The starting design is a nanobody modelled against a recombinase from Xanthomonadaceae, with all three of its CDR loops resting on a mostly helical patch. Every structure and outcome here is a computational prediction, not a measurement.

Target sequence: MGGSMRRGRSTGKASVAQQARMDAITDIGCIVCAALGHGFMHCQVHHLLVGGKHGQKRRGHDYTVGLCPWHHVGEPMAGLSHSACADRYGPSYAREPRRFREEIGTDDYLLDLQNTLIEQHMEKTSWRPAA

Starting nanobody: QVQLVESGGGLVQAGDSLRVSCAGSGFFSLLQNMGWFRQAPGKEREFVASITRDGSTNYADSVRGRFTISRDNAESMMYLQMNSLKPEDTAVYYCAAILVPTTSPSLPSKYLYWGQGTQVTVSS

Computed backbone of the complex, before any changes:
């Protein structure tokens, strides 16, 4: 009997699948920068508290997204002021959570976007031409 | 990424109807705003209609009541049903999309992804 479909609790060691997810998140970069057309931006892993069907079953590594320092916690980037970052990159998740939800997306939307990007990334990296 | 491909353009007579379609790939169900724009020879690209992920619509005054935008996320398709066509509707029709919401859906600068366009010609 194989293990459960999901082995990664936030308190335990990451499974092989959870490690592959975190590696893909790092390779993809900030999903909000990508969605806004700013290209690749290095990201931090943000743990979402999305209530799936009815609550707290969605914790740990499977509910993670990549957000750059600005989009994640509002840390200014590239020598820009806080206001210049807000103008160029929009609201940050931590500093302006209501604006973020309205102007960027909800937690469920961010997770859907991240998972779609990971799926495409895994297909591209696991399919290799004979080279 | 998101690729958008229009189809269904053609030559029709004034008063006819025509439906143009926009097929998407990749991220279609995640597109928070989609729209149709058109460009006639020698004119600027103009807004026709927009639709959000949850189905809210907006129309240019020149097409309101004649055109209907719709979206099928399951089939990754957006449509523009054009009724009572006039020669003034002659243009290349482009579909456009973005992954974030916008309060200004009529502005082409808000859209990141664009199709290559389909020609609609309405003869008198």
């Amino acid at each position: 009997m194989g293990g459960s479909m999901r082995r990664g609790r936030s308190t335990g060691k990451a499974s092989v699948a959870q490690q592959a997810r975190m590696d893909a998140i790092t390779d993809i970069g900030c999903i909000v920068c990508a969605a806004l057309g700013h290209g690749f931006m290095h990201c931090q892993v943000h743990h979402l508290l999305v209530g799936g069907k009815h609550g707290q079953k969605r914790r740990g590594h499977d509910y993670t997204v990549g957000l750059c320092p600005w989009h994640h916690v509002g840390e200014p980037m590239a020598g820009l002021s806080h206001s210049a970052c807000a103008d160029r990159y929009g609201p940050s998740y931590a500093r302006e959570p209501r604006r973020f939800r309205e102007e960027i997306g909800t937690d469920d939307y961010l997770l859907d976007l991240q998972n779609t990007l990971i799926e495409q990334h895994m297909e591209k990296t696991s399919w290799r031409p004979a080279a | 990424q998101v690729q958008l491909v229009e189809s269904g353009g053609g030559l029709v007579q004034a008063g006819d109807s025509l439906r143009v379609s926009c097929a998407g790939s990749g991220f279609f169900s995640l597109l928070q705003n989609m729209g149709w724009f058109r460009q006639a020879p020698g004119k600027e690209r103009e807004f026709v209609a927009s639709i959000t992920r949850d189905g809210s619509t907006n129309y240019a005054d020149s097409v309101r009541g004649r055109f209907t935008i719709s979206r099928d996320n399951a089939e990754s398709m957006m449509y523009l049903q054009m009724n009572s066509l006039k020669p003034e509707d002659t243009a290349v029709y482009y579909c456009a999309a973005i992954l974030v919401p916008t309060t200004s859906p009529s502005l082409p600068s808000k859209y990141l992804y664009w199709g290559q366009g389909t020609q609609v010609t309405v003869s008198s």

Residues are numbered sequentially along each chain, not by an antibody scheme. In CDR1, Phe27 lies against target Thr116, Leu117 and Gln120, while Leu30 covers target Tyr109, Asp112, Leu113 and Thr116. Binder Gln32 hydrogen-bonds to the backbone of target Ile104. Target Tyr109 also touches Gln32 and CDR2's Arg53, and hydrogen-bonds to the backbones of binder Leu30 and Leu99. In CDR3, Leu99 meets target Ala35, Val100 meets target Leu36, Pro101 rests on target Glu103 and Ile104, and Leu112 reaches target Gly37.

## Round 1: S106R/L112V

The CDR3 pair S106R/L112V is predicted to diminish binding relative to the start. Binder position 106 has no stable target contact as serine or arginine, and the shorter Val112 still reaches target Gly37. Elsewhere, binder Gln1 gains a backbone hydrogen bond to target Gln120 and Val100 picks up target Ile104, but Gln32 loses its hydrogen bond. That loss may outweigh the gains, though neither mutation can be singled out.

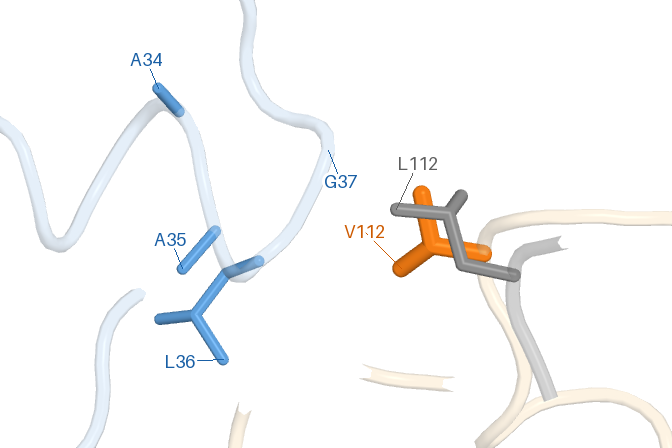
L112V beside target Ala34, Ala35, Leu36 and Gly37, with the old side chain gray, the new one orange and target residues blue. Each close-up shows one of several predicted models, with close polar atoms joined by dashes; the text counts only contacts that most of the models share.

## Round 2: F27D/R53I

F27D/R53I underperforms the starting design badly in silico, and the variant cannot be placed reliably on the target. Aspartate puts a small, charged group where the Phe27 ring covered a target helix, and isoleucine replaces the long arginine that lay against target Tyr109. Either change could cost important packing.

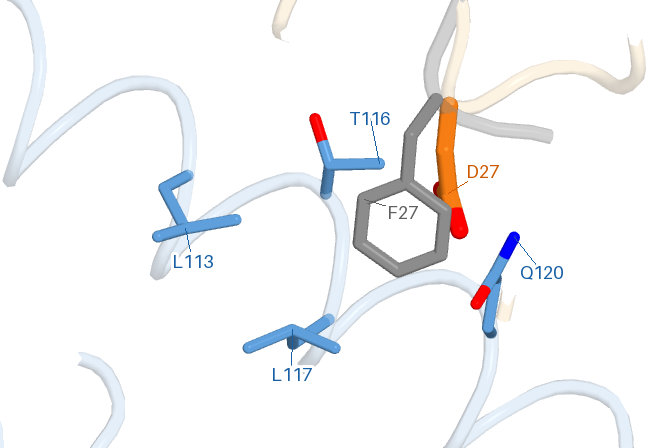
F27D overlaid on the earlier pose, near target Leu113, Thr116, Leu117 and Gln120.

## Round 3: N58K/I98S

With N58K/I98S, predicted binding is improved, and this variant becomes the running best. Neither position 58 in CDR2 nor position 98 in CDR3 touches the target consistently, before or after, so the contacts do not explain the gain. An indirect effect on loop shape is possible.

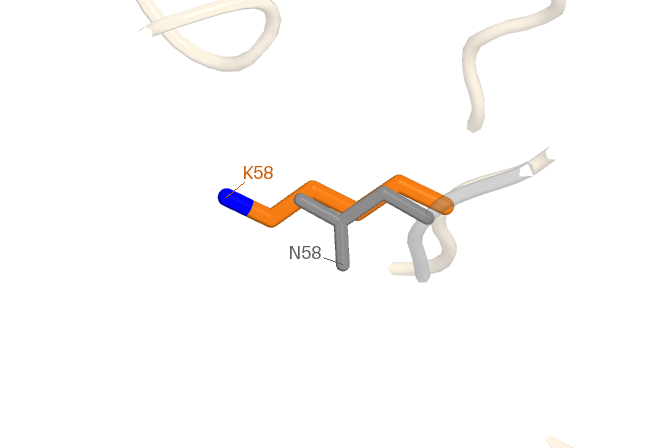
N58K, with no target residue near enough to be drawn.

## Round 4: L112N

L112N is predicted to be harmful and is not kept. Leucine sat against target Gly37, whereas asparagine only grazes target Ala35 and Leu36. A polar amide is costly to withdraw from water without a hydrogen-bond partner, so it probably suits this nonpolar patch less well.

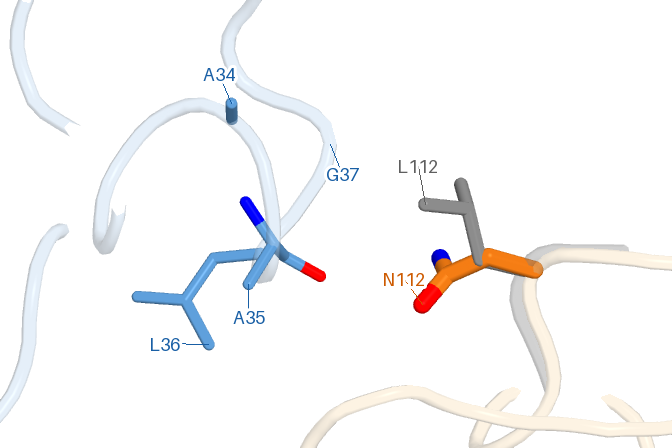
L112N next to target Ala34, Ala35, Leu36 and Gly37.

## Round 5: L30I/L112I

L30I/L112I underperforms the running best in silico. Binder Ile30 keeps the backbone hydrogen bond to target Tyr109 but stops packing against that residue, and Ile112 merely brushes target Ala34, Ala35 and Gly37. Isoleucine has the same atoms as leucine but branches closer to the backbone, which suggests that shape matters at one or both sites.

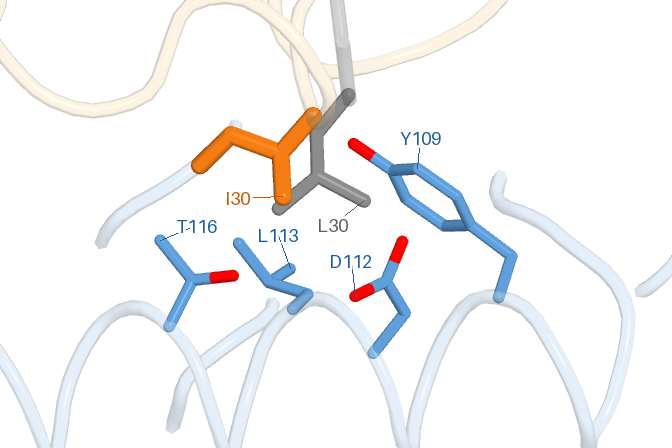
L30I among target Tyr109, Asp112, Leu113 and Thr116.

## Round 6: L30I/L99T

L30I/L99T is predicted to be severely damaging, leaving no dependable model of the complex. In the running best, Leu99 contacts target Ala35 and Leu113, and the smaller, more polar threonine may fill that space poorly. The drop is larger than in round 5, which shares L30I, but L99T is not tested alone.

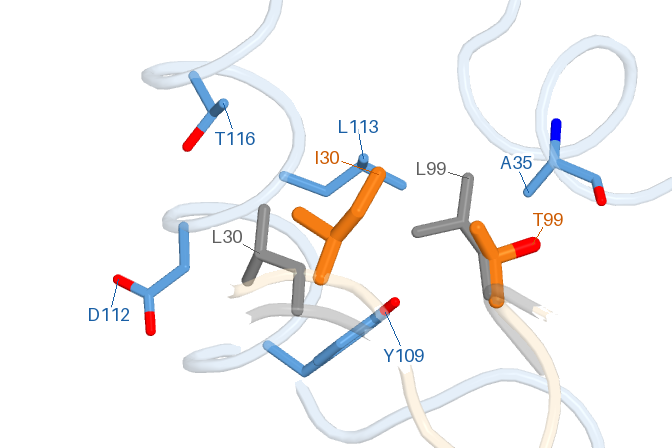
L30I/L99T superimposed on the earlier pose, with target Ala35, Tyr109, Asp112, Leu113 and Thr116.

## Round 7: P101M

P101M is predicted to boost binding and joins N58K/I98S in the running best. Methionine preserves this CDR3 position's packing against target Glu103 and Ile104, and adds a backbone-to-backbone hydrogen bond with Ile104. Proline has no amide hydrogen to donate and restricts the chain's geometry, so the benefit may come more from removing proline than from adding methionine.

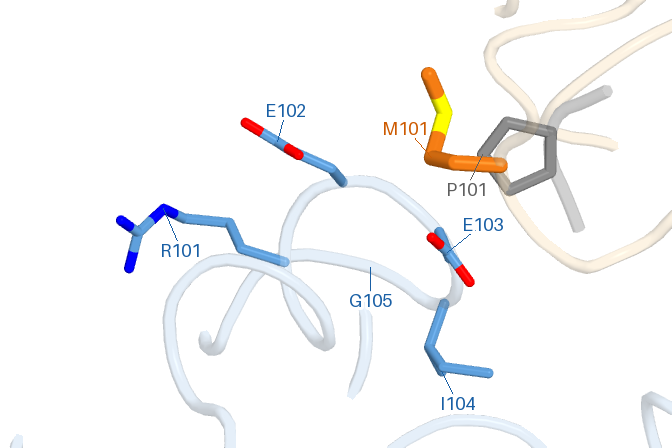
P101M alongside the target stretch from Arg101 to Gly105.

## Round 8: L99F/M101L

Predicted binding is essentially unchanged by L99F/M101L, so the running best stands. Binder Phe99 retains the contact with target Ala35 and the backbone hydrogen bond to target Tyr109. Binder Leu101 shifts its packing to target Glu102 and Glu103 but keeps the backbone bond with Ile104, consistent with that bond mattering more than the exact side chain. Binder Leu112 leaves target Gly37 with no evident net cost.

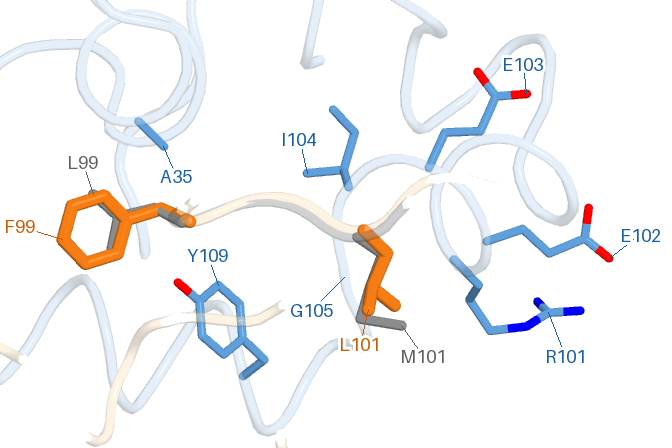
L99F/M101L with target Ala35, Arg101 through Gly105, and Tyr109.

## Round 9: L99F/V100I

With L99F/V100I, predicted binding is reduced. Binder Ile100 touches target Leu36 and Ile104 just as valine did, and Phe99 keeps leucine's partners. Leu112 again leaves target Gly37. Since that loss and L99F both appear in round 8 without a net penalty, the extra bulk at position 100 is the likelier cause, although its contacts do not show why.

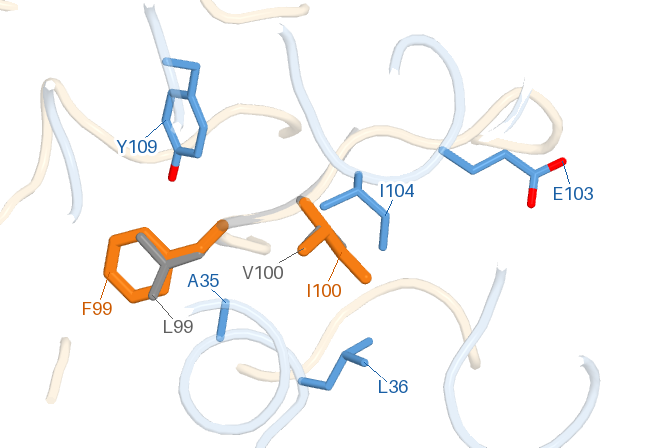
L99F/V100I near target Ala35, Leu36, Glu103, Ile104 and Tyr109.

## Round 10: L99F/V100Y

L99F/V100Y is predicted to diminish binding sharply, and no reliable bound arrangement emerges. The variant differs from the previous one only at binder position 100. The space by target Leu36 and Ile104 seems to fit valine, accept isoleucine less readily and have no room for tyrosine's ring.

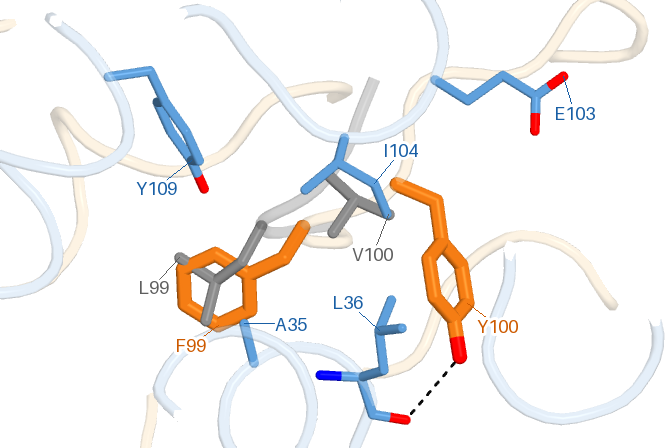
L99F/V100Y with target Ala35, Leu36, Glu103, Ile104 and Tyr109.

## Round 11: S109E

S109E is predicted to be harmless, but it offers no advantage and is not carried forward. This CDR3 position makes no lasting target contact as serine or glutamate, so the added charge probably stays in solvent.

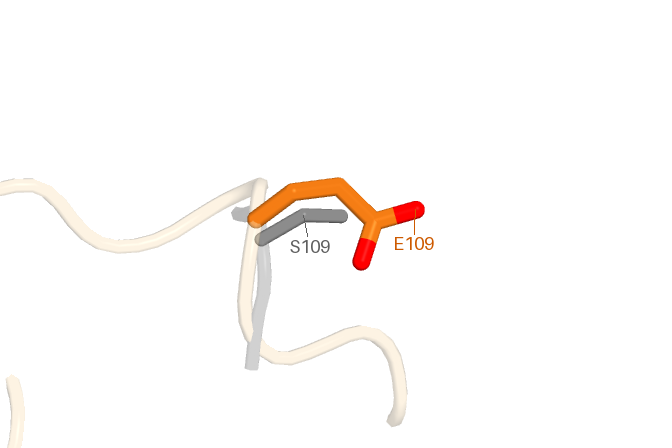
S109E, with no target residue within drawing range.

## Round 12: Q32V/M101D

Q32V/M101D greatly underperforms in silico, and its placement on the target is uncertain. Valine cannot make Gln32's side-chain hydrogen bond to target Ile104. Aspartate at binder position 101 would also bring a negative charge close to target Glu102 and Glu103. Both are plausible causes, and this round cannot separate them.

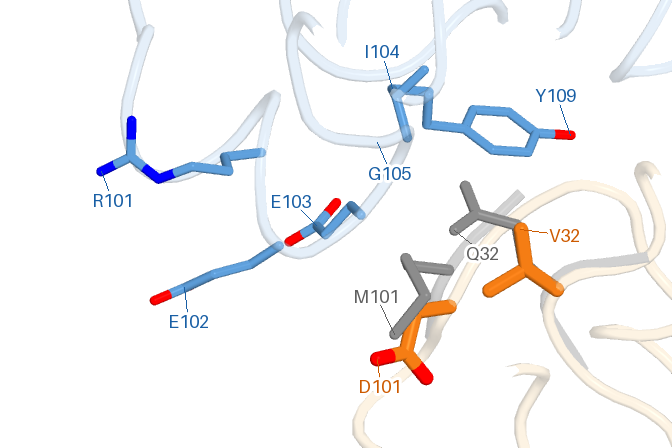
Q32V/M101D laid over the earlier pose, beside target Arg101 through Gly105 and Tyr109.

## Round 13: Q32L

Q32L alone is predicted to be very harmful. Leucine still lies against target Tyr109, but the hydrogen bond to the backbone of target Ile104 is gone. Because the two side chains are similar in size, the result points to glutamine's amide as an anchor that nonpolar packing cannot replace.

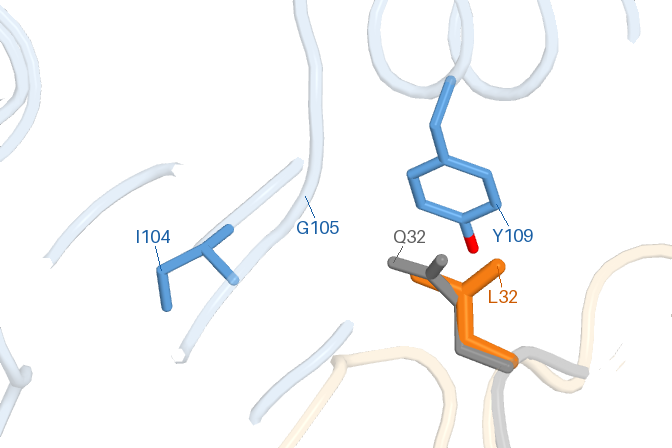
Q32L next to target Ile104, Gly105 and Tyr109.

## Round 14: L112D

Predicted binding is greatly reduced by L112D. The new aspartate lies against target Leu36, whereas leucine met target Gly37. Holding a charge against a nonpolar side chain means shedding water with little in return, which may explain a steeper fall than with neutral asparagine in round 4.

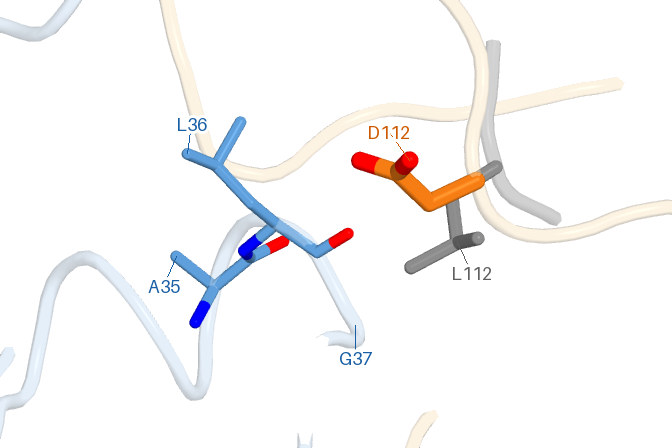
L112D beside target Ala35, Leu36 and Gly37.

## Round 15: G26S/M101A

G26S/M101A is predicted to be advantageous and becomes the running best. Position 26 in CDR1 has no persistent target contact in either form. Binder Ala101 gives up packing against target Ile104 but keeps the backbone hydrogen bond with it and still touches Glu103, while Leu112 loses target Gly37. A long side chain at binder position 101 thus appears unnecessary. The contacts do not explain the gain, which could come from either mutation.

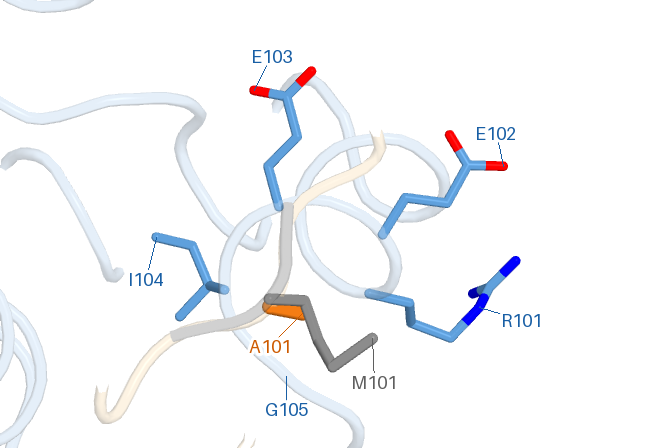
M101A against target Arg101 through Gly105.

## Round 16: L30G/R53G

L30G/R53G is predicted to be highly damaging. In the running best, Leu30 covers the target helix from Tyr109 to Thr116, and Arg53 lies against target Tyr109 while forming a salt bridge with target Asp112. Gly30 hardly reaches Tyr109, and Gly53 has no stable partner.

Other contacts move too. Binder Phe27 slides from target Leu117 and Gln120 to Leu113, and Thr102 loses a backbone hydrogen bond with target Glu102. New backbone bonds from binder Gln1 to target Gln120 and from Ala101 to target Glu103 apparently cannot offset the missing side chains.

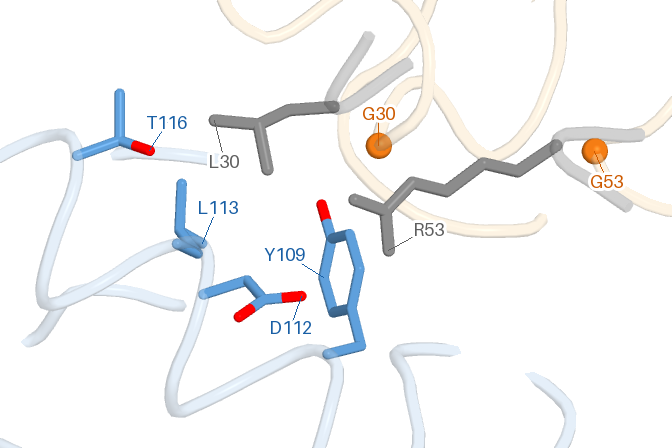
L30G/R53G facing target Tyr109, Asp112, Leu113 and Thr116.

## Round 17: Q32V/L99F

Q32V/L99F underperforms the running best by a wide margin in silico and yields no trustworthy pose. L99F was part of a tolerated pair in round 8, whereas every variant lacking Gln32 fares far worse. Loss of the glutamine's hydrogen bond to target Ile104 is therefore the likeliest explanation.

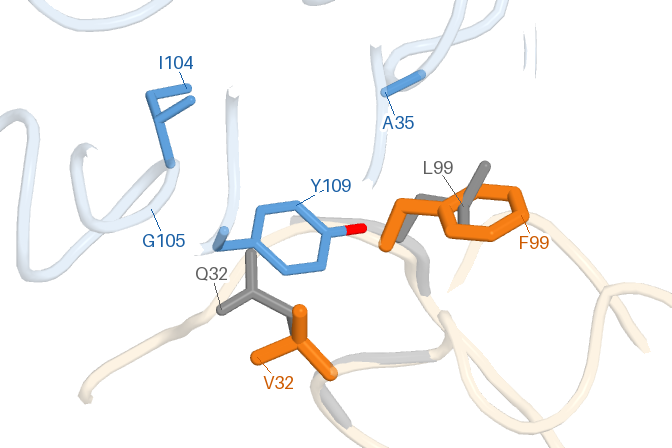
Q32V/L99F overlaid on the earlier pose, with target Ala35, Ile104, Gly105 and Tyr109.

## The resulting design

The overall best comes from round 15 and carries G26S/N58K/I98S/P101A relative to the start. It far outperforms the starting nanobody in silico, and its interface is modelled with confidence.

Final nanobody: QVQLVESGGGLVQAGDSLRVSCAGSSFFSLLQNMGWFRQAPGKEREFVASITRDGSTKYADSVRGRFTISRDNAESMMYLQMNSLKPEDTAVYYCAASLVATTSPSLPSKYLYWGQGTQVTVSS

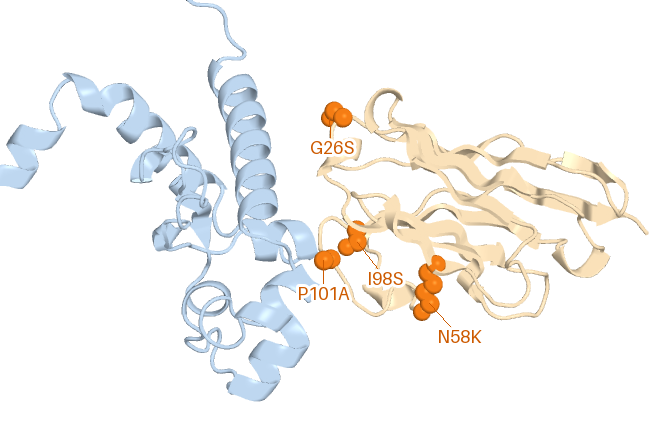
The whole final complex, with the target pale blue, the binder pale orange and side chains that differ from the start as orange spheres.

## What this target wants

The predictions favor keeping the binder residues that surround target Tyr109 and its helix. These are a glutamine at 32 to hydrogen-bond with the backbone of target Ile104, a leucine at 30 and an aromatic ring at 27 to cover the helix, and an arginine at 53 to pair with target Asp112. The evidence is most direct for Gln32, since the others change only in pairs.

In CDR3, they favor a sizeable hydrophobic residue at 99, a compact valine at 100 and leucine at 112, even though that leucine's contact with target Gly37 comes and goes. Position 101 does best with an uncharged residue other than proline, and alanine is enough. In the final model, binder Ala101 and Thr102 pair backbone to backbone with target Ile104 and Glu102, and binder Thr103 also rests on Glu102. Ser26, Lys58 and Ser98 are carried along in the binder with no clear contact role.

The predictions argue against replacing Gln32 with a nonpolar residue, stripping the side chains that cover the helix, enlarging Val100, putting a polar or charged residue at binder position 112 and, more tentatively, placing an acidic side chain beside the target's glutamates.